Substitutions in a minibinder against a carrier domain-containing protein

The target is a carrier domain-containing protein, or possibly one domain of it: MTSDTTGVATVEEQGRSAPAADSATVLADLTRMLRSTLEEYGLEDAEITLGTTFHDDLEMESIDLVALSGTMREHYGDRVNFAAFIADLELDEIIALTVGELVDYIVASLRATES

The starting design is an 86-residue minibinder: SPYPSLAEYEAMFEEIMAQLREFLKNMPTEEEAEELIRKAAELLKEVKAKAKAEGDEDARGAAVAIIVLITALEEVLYKVKKANNQ

Co-folded model of the target and the binder:
């Protein structure tokens, strides 16, 4: 006499029932946010990777990057502070800013607010 | 050259960055944030013109950094406006 309910809706997942944000998840979210903006410029097929730069590879203007930061604020709330992130960087770090560096900042910020 | 040197642009950039850091410590007025954004926008216009006129790759990189800085300043302005609408 055995029940067949053991396989239904059980949490047998990879021990991540309360996962911290990770790079793959954040990159996927940023890619969706960027894609809608890029579609307005006809760049919907642009490849976005951790090495993608915001200026040279995405050709974004200041108004587009402001829109992205607003979308990030709506999605992550107060857990992310873009102004504080930029304020801690040197000029050469900002010139070479990549999607991957933004991803790392967001992941670190999300993990910090989970503690 | 009719344009300031890259070192002069870098100094102006660092001045704006220092003011951003002060805004993070002590929330500015809307007018203060707006004025710093205008200053950054004027710097961006000059650096872009230099990059185009002289084919200057370092000026092109500086323009990217100023765009990122303007974005950070707009986030500060958003928070100031939100606080003022309380």
């Amino acid at each position: 006499m055995t029940s067949d309910t053991t396989g239904v809706a059980t949490v047998e997942e990879q021990g991540r029932s309360a996962p911290a944000a990770d790079s793959a998840t954040v990159l996927a979210d940023l890619t969706r946010m960027l894609r809608s903006t890029l579609e307005e410029y006809g760049l919907e097929d642009a490849e976005i990777t951790l090495g993608t730069t915001f200026h040279d590879d995405l050709e974004m203007e200041s108004i587009d990057l402001v829109a992205l930061s607003g979308t990030m604020r709506e999605h992550y709330g107060d857990r992310v502070n873009f102004a504080a992130f930029i304020a801690d960087l040197e000029l050469d770090e900002i010139i070479a800013l990549t999607v991957g560096e933004l991803v790392d900042y967001i992941v670190a910020s999300l993990r910090a607010t989970e503690s | 050259s009719p344009y300031p040197s890259l070192a002069e642009y870098e100094a102006m950039f660092e001045e704006i960055m220092a003011q951003l850091r002060e805004f993070l410590k002590n929330m500015p007025t809307e007018e203060e944030a707006e004025e710093l954004i205008r200053k950054a926008a004027e710097l961006l216009k000059e650096v872009k013109a230099k990059a185009k006129a002289e084919g200057d790759e370092d000026a092109r990189g500086a323009a990217v950094a100023i765009i990122v800085l303007i974005t950070a300043l707009e986030e500060v302005l958003y928070k100031v406006k939100k606080a003022n609408n309380q």

The site is mostly helical. The binder's first helix lies against target A83, A84, A87, L91 and I94. Its third helix covers hydrophobic target residues including L65, V66 and I86, and reaches the polar H55, S62, S69 and R73. All structures and binding outcomes here are computed predictions, not measurements. Each mutant adds one binder substitution to the running best, initially the starting design, and is compared with it.

T71F replaces a third-helix threonine that rests against target L65, V66 and F82. With T71F, the predicted association with the target seems to deteriorate. The phenylalanine keeps L65 and V66 but loses F82, and a new salt bridge from binder K82 to target D78 does not compensate. The ring is probably too bulky here.

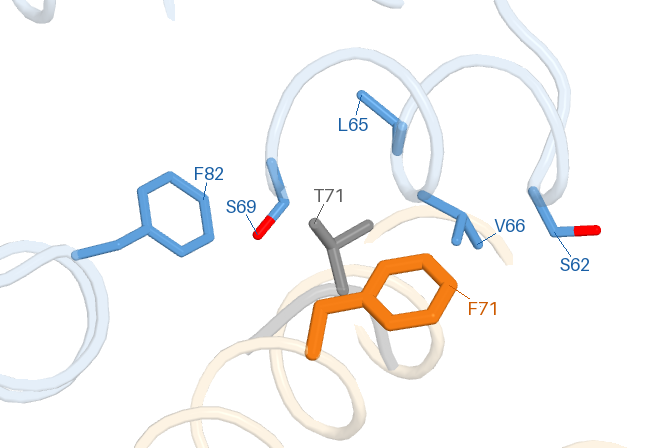
T71F near target L65, V66 and F82, with the old side chain gray, the new one orange and target residues blue. Here and below, any dashes link polar atoms that lie close in one sampled model; the text goes by what most predictions agree on, which may be fewer bonds.

E75N changes a third-helix glutamate that hydrogen-bonds to target S69 and forms a salt bridge with R73. After E75N, the binder is expected to show a large loss in affinity relative to the running best. No reliable bound arrangement emerges. Asparagine is shorter and uncharged, so it likely cannot maintain that pair of interactions.

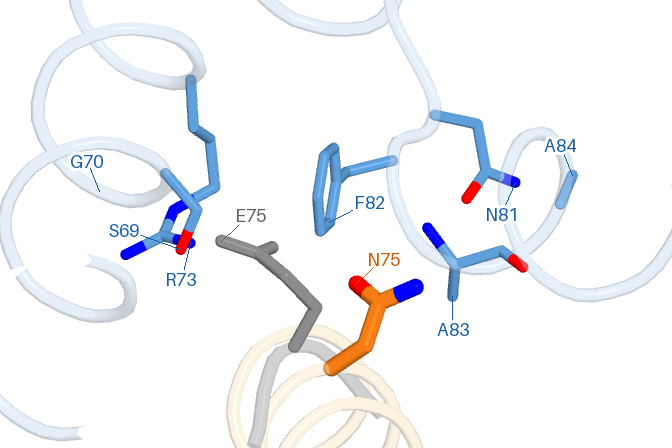
E75N laid onto the earlier design's pose, near target S69, R73 and A83.

L20Y swaps a first-helix leucine that leans on target A87. The way I read the prediction, L20Y is a large loss for binding. The mutant cannot be placed on the target with confidence, perhaps because a rigid tyrosine needs more room than the leucine occupies.

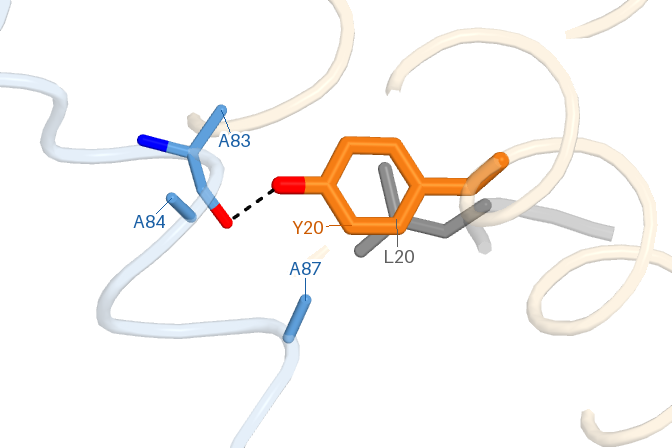
L20Y beside target A83, A84 and A87.

I67E puts a charge on the third helix, where isoleucine contacts target S62. When you put I67E into the binder, predicted affinity rises, and this mutant becomes the running best. The glutamate only grazes target E61 and S62, while binder M17 loses touch with target I94. These contacts do not explain the gain, though a polar residue may suit this polar edge.

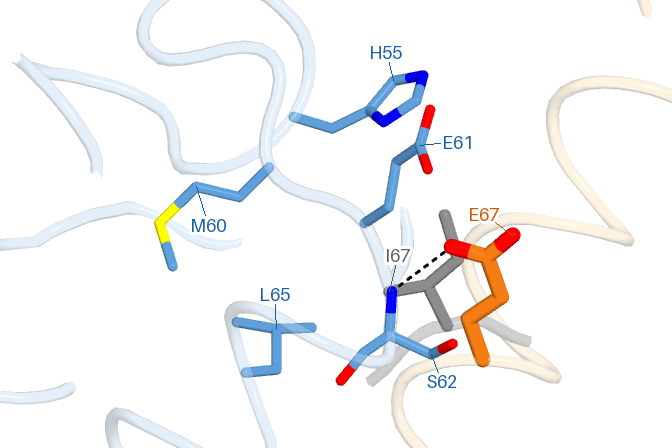
I67E near target H55, E61 and S62.

L24I reshapes a first-helix leucine lying against target A83 and A84. With L24I, the modelled association seems to hold. Isoleucine touches the same two alanines, and binder M17 regains target I94. The two similarly sized side chains appear to do the same job, and the running best keeps L24.

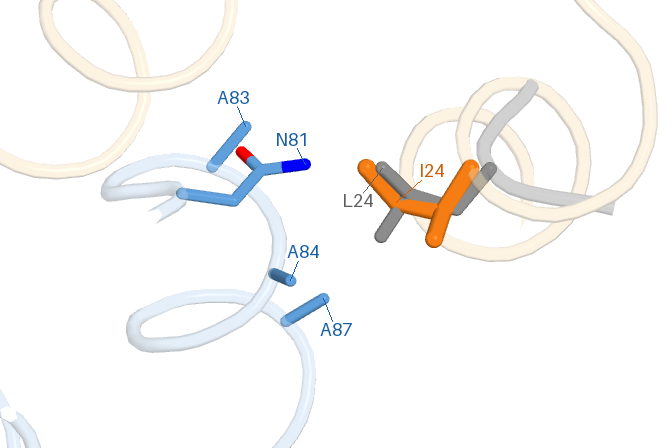
L24I beside target A83, A84 and A87.

Y78Q replaces a third-helix tyrosine that lies against target R73. After Y78Q, the binder is predicted to lose affinity relative to the running best. Glutamine finds no lasting partner, although binder E75 picks up hydrogen bonds to the backbone of target F82 and A83. The ring likely offers arginine a broad surface that glutamine cannot supply.

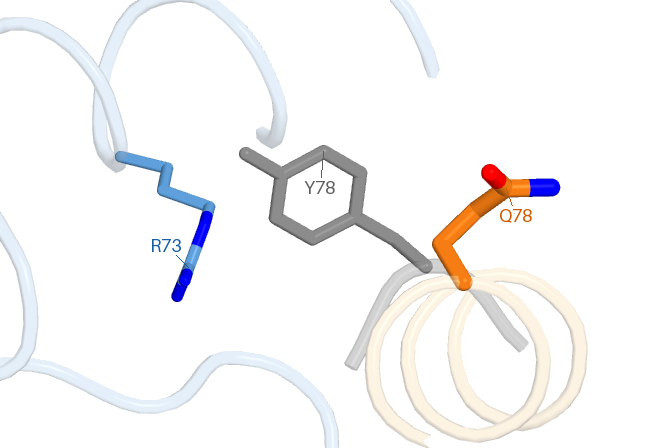
Y78Q beside target R73.

V64F enlarges a third-helix valine that touches target H55 and I95 in the running best. The way I see it, V64F is a predicted gain for binding, and it is carried forward with I67E. Phenylalanine keeps both contacts and adds target F54 and I94. It appears to fill a largely hydrophobic patch that valine only partly covers.

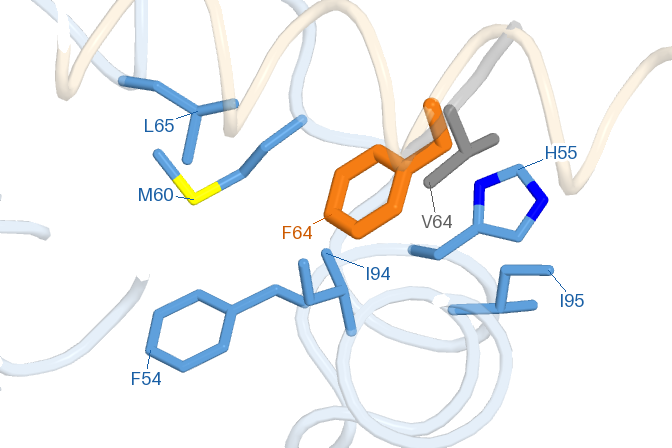
V64F among target F54, H55, I94 and I95.

E10P changes a glutamate early in the first helix that contacts target L91. When you put E10P into the binder, computed affinity holds. Proline still touches L91, though binder E67 loses a hydrogen bond it has by now formed with the backbone of target S62. The charge at position 10 seems dispensable, but the running best is unchanged.

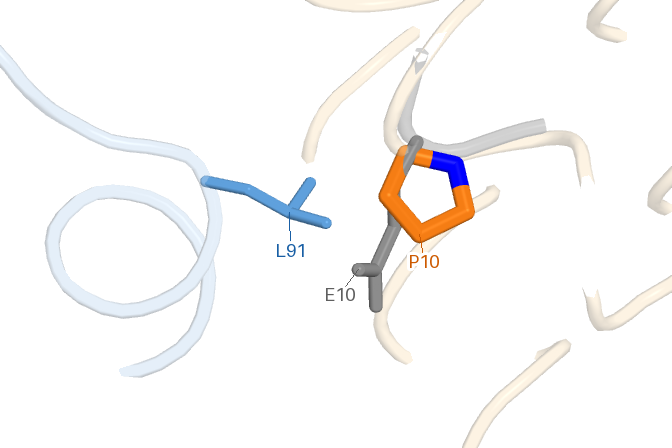
E10P beside target L91.

T71A trims the threonine that sits against target L65, V66 and F82. With T71A, the predicted association seems to improve, and the substitution joins the running best. Alanine keeps L65 and V66. Binder I70 now touches target S62, and binder E67 gains a hydrogen bond to that serine, despite nearing the like charge of target E61. Both alanine and phenylalanine give up the F82 contact, so size likely separates them: a small residue may let the helix settle closer.

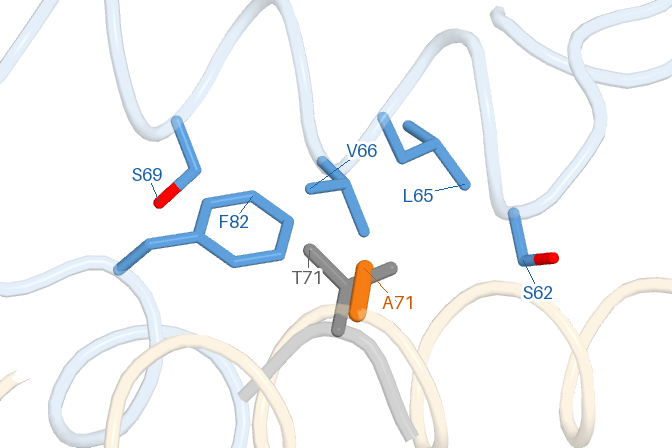
T71A near target S62, L65, V66 and F82.

A72R puts a long, charged side chain where a third-helix alanine meets target A83 and I86. After A72R, the binder is expected to show a large drop in affinity from the running best. The modelled complex is too uncertain to read contacts from. Arginine probably has neither room nor a favorable environment for its charge here.

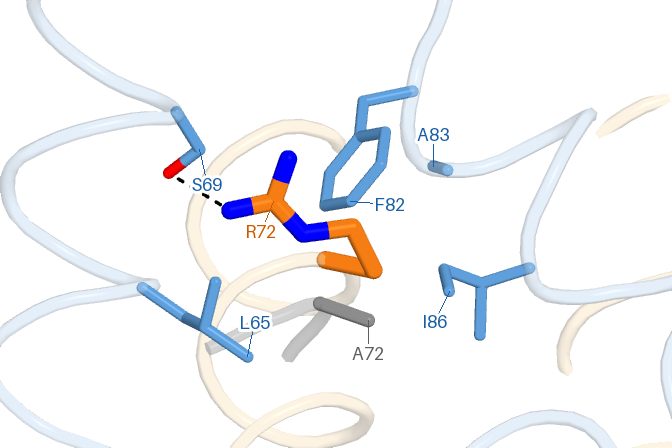
A72R near target F82, A83 and I86.

G61K adds a side chain to a third-helix glycine that just brushes target H55 and I95. The way I read the prediction, G61K is a non-event for binding. Lysine makes contact with I95, but binder F64 loses target I94, so the two effects may cancel. The glycine stays.

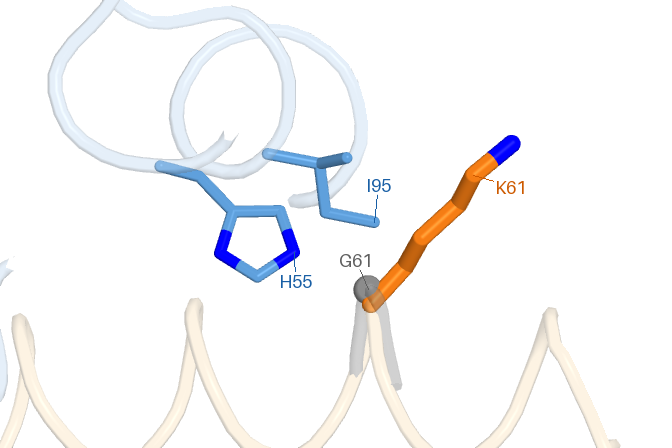
G61K beside target H55 and I95.

E75M replaces the glutamate that bonds with target S69 and R73 and now also touches A83. When you put E75M into the binder, predicted affinity falls. Methionine reaches S69 and R73 but forms neither the hydrogen bond nor the salt bridge. Together with E75N, this suggests that the position needs both reach and a negative charge.

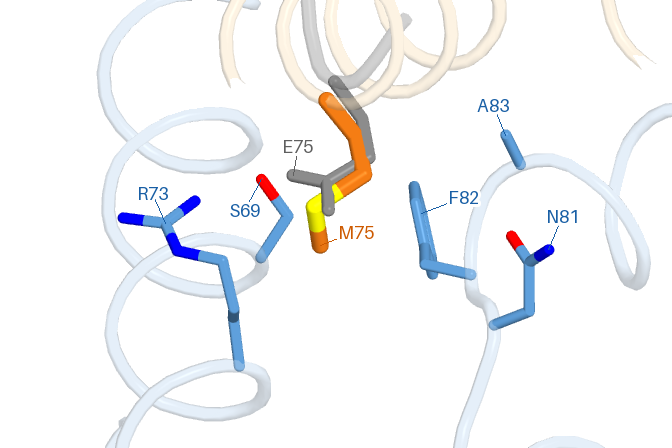
E75M near target S69, R73 and A83.

I37K changes a second-helix isoleucine that has no persistent contact with the target. With I37K, the computed association seems to hold. Lysine finds no partner either, as you might expect away from the interface, and the substitution is not kept.

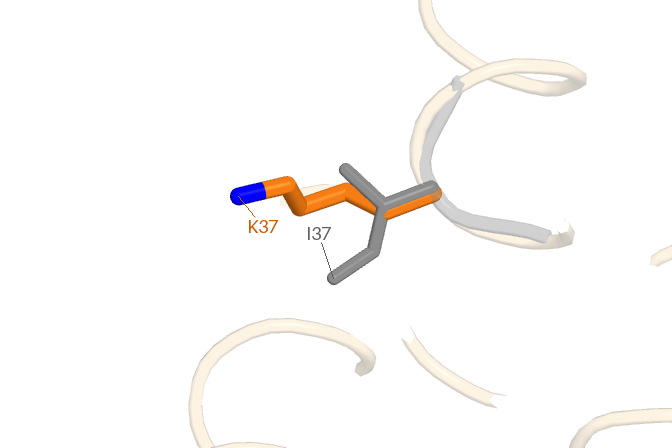
I37K, with no target residue close enough to be drawn.

A72L places a larger hydrophobic residue where alanine touches target A83 and I86. After A72L, the binder is predicted to show a large loss in affinity against the running best. Leucine keeps both neighbors and adds target F82, but binder E10 loses target L91 and binder E75 loses A83. The extra bulk likely pries other parts of the interface apart.

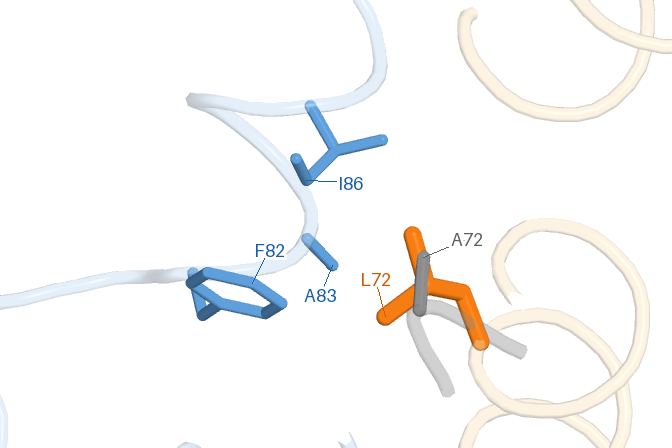
A72L beside target F82, A83 and I86.

A62L extends a third-helix alanine that has only a glancing contact with target I95. The way I see it, A62L makes no real difference to predicted binding. Leucine reaches target L91, apparently a peripheral contact of little value, and the running best retains alanine.

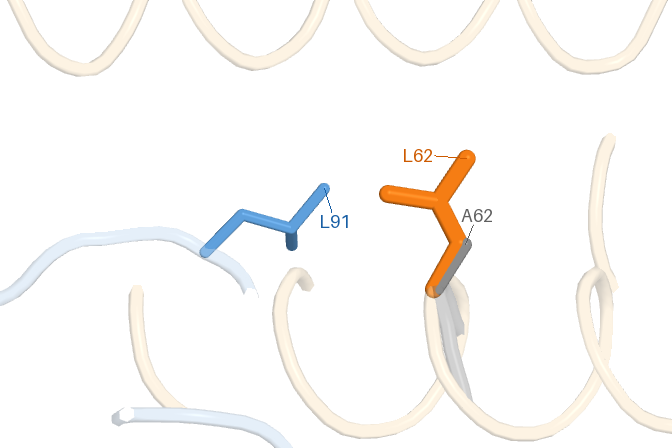
A62L beside target L91.

A72W sets a double ring in place of the alanine against target A83 and I86. When you put A72W into the binder, modelled affinity falls sharply. Tryptophan touches target F82 and A83 but loses I86, and target S62 loses a hydrogen bond from binder E67 and its contact with binder I70. Charged, aliphatic and aromatic replacements all fare badly here, which points to a size limit.

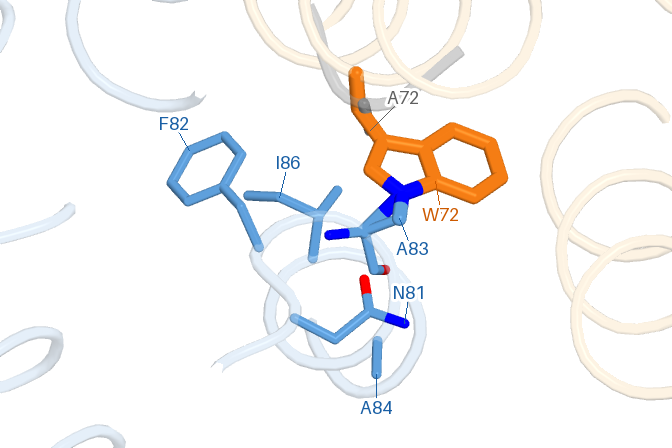
A72W near target F82, A83 and I86.

L24K gives a positive charge to the first-helix position where leucine now touches only target A83. With L24K, the predicted association seems unchanged. Lysine shifts to target A87 and forms a salt bridge with D88, while binder R21 gains contacts with target A87 and the L89 backbone. These may merely offset the lost leucine contact and the cost of shedding water from charged groups. L24 stays.

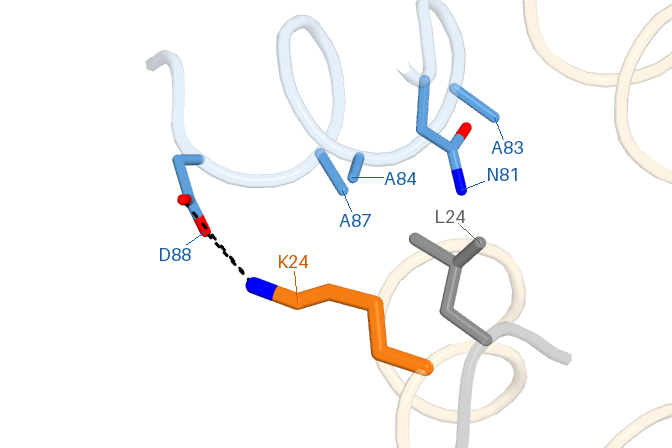
L24K near target A83, A87 and D88.

The best design overall is I67E/V64F/T71A, which is predicted to bind far better than the start: SPYPSLAEYEAMFEEIMAQLREFLKNMPTEEEAEELIRKAAELLKEVKAKAKAEGDEDARGAAFAIEVLIAALEEVLYKVKKANNQ

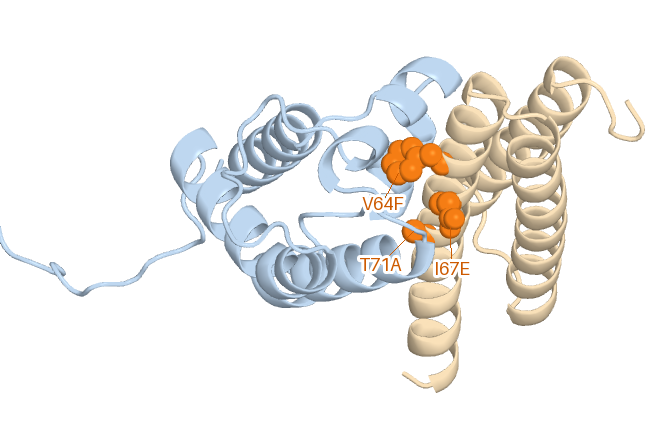
The final complex, with the target pale blue, the binder pale orange and the side chains of I67E/V64F/T71A as orange spheres.

For this target, the predictions favor a closely fitted third helix with bulk in specific places. Binder position 64 benefits from an aromatic ring spanning target F54, H55, I94 and I95. Positions 71 and 72 do best with alanine, the first against target L65 and V66, the second against A83 and I86. At the polar margins, the predictions favor glutamate over isoleucine at 67 beside target S62, glutamate at 75 for target S69 and R73, and tyrosine at 78 against that same arginine.

On the first helix, binder F13, M17 and L20 cover target A87, L91 and I94, though of these only L20 is varied here. Binder positions 10, 24, 37, 61 and 62 tolerate the substitutions tried, even where new contacts bring no predicted gain. The predictions argue against large side chains at 71 and especially 72, tyrosine at 20, and giving up either the charge at 75 or the ring at 78.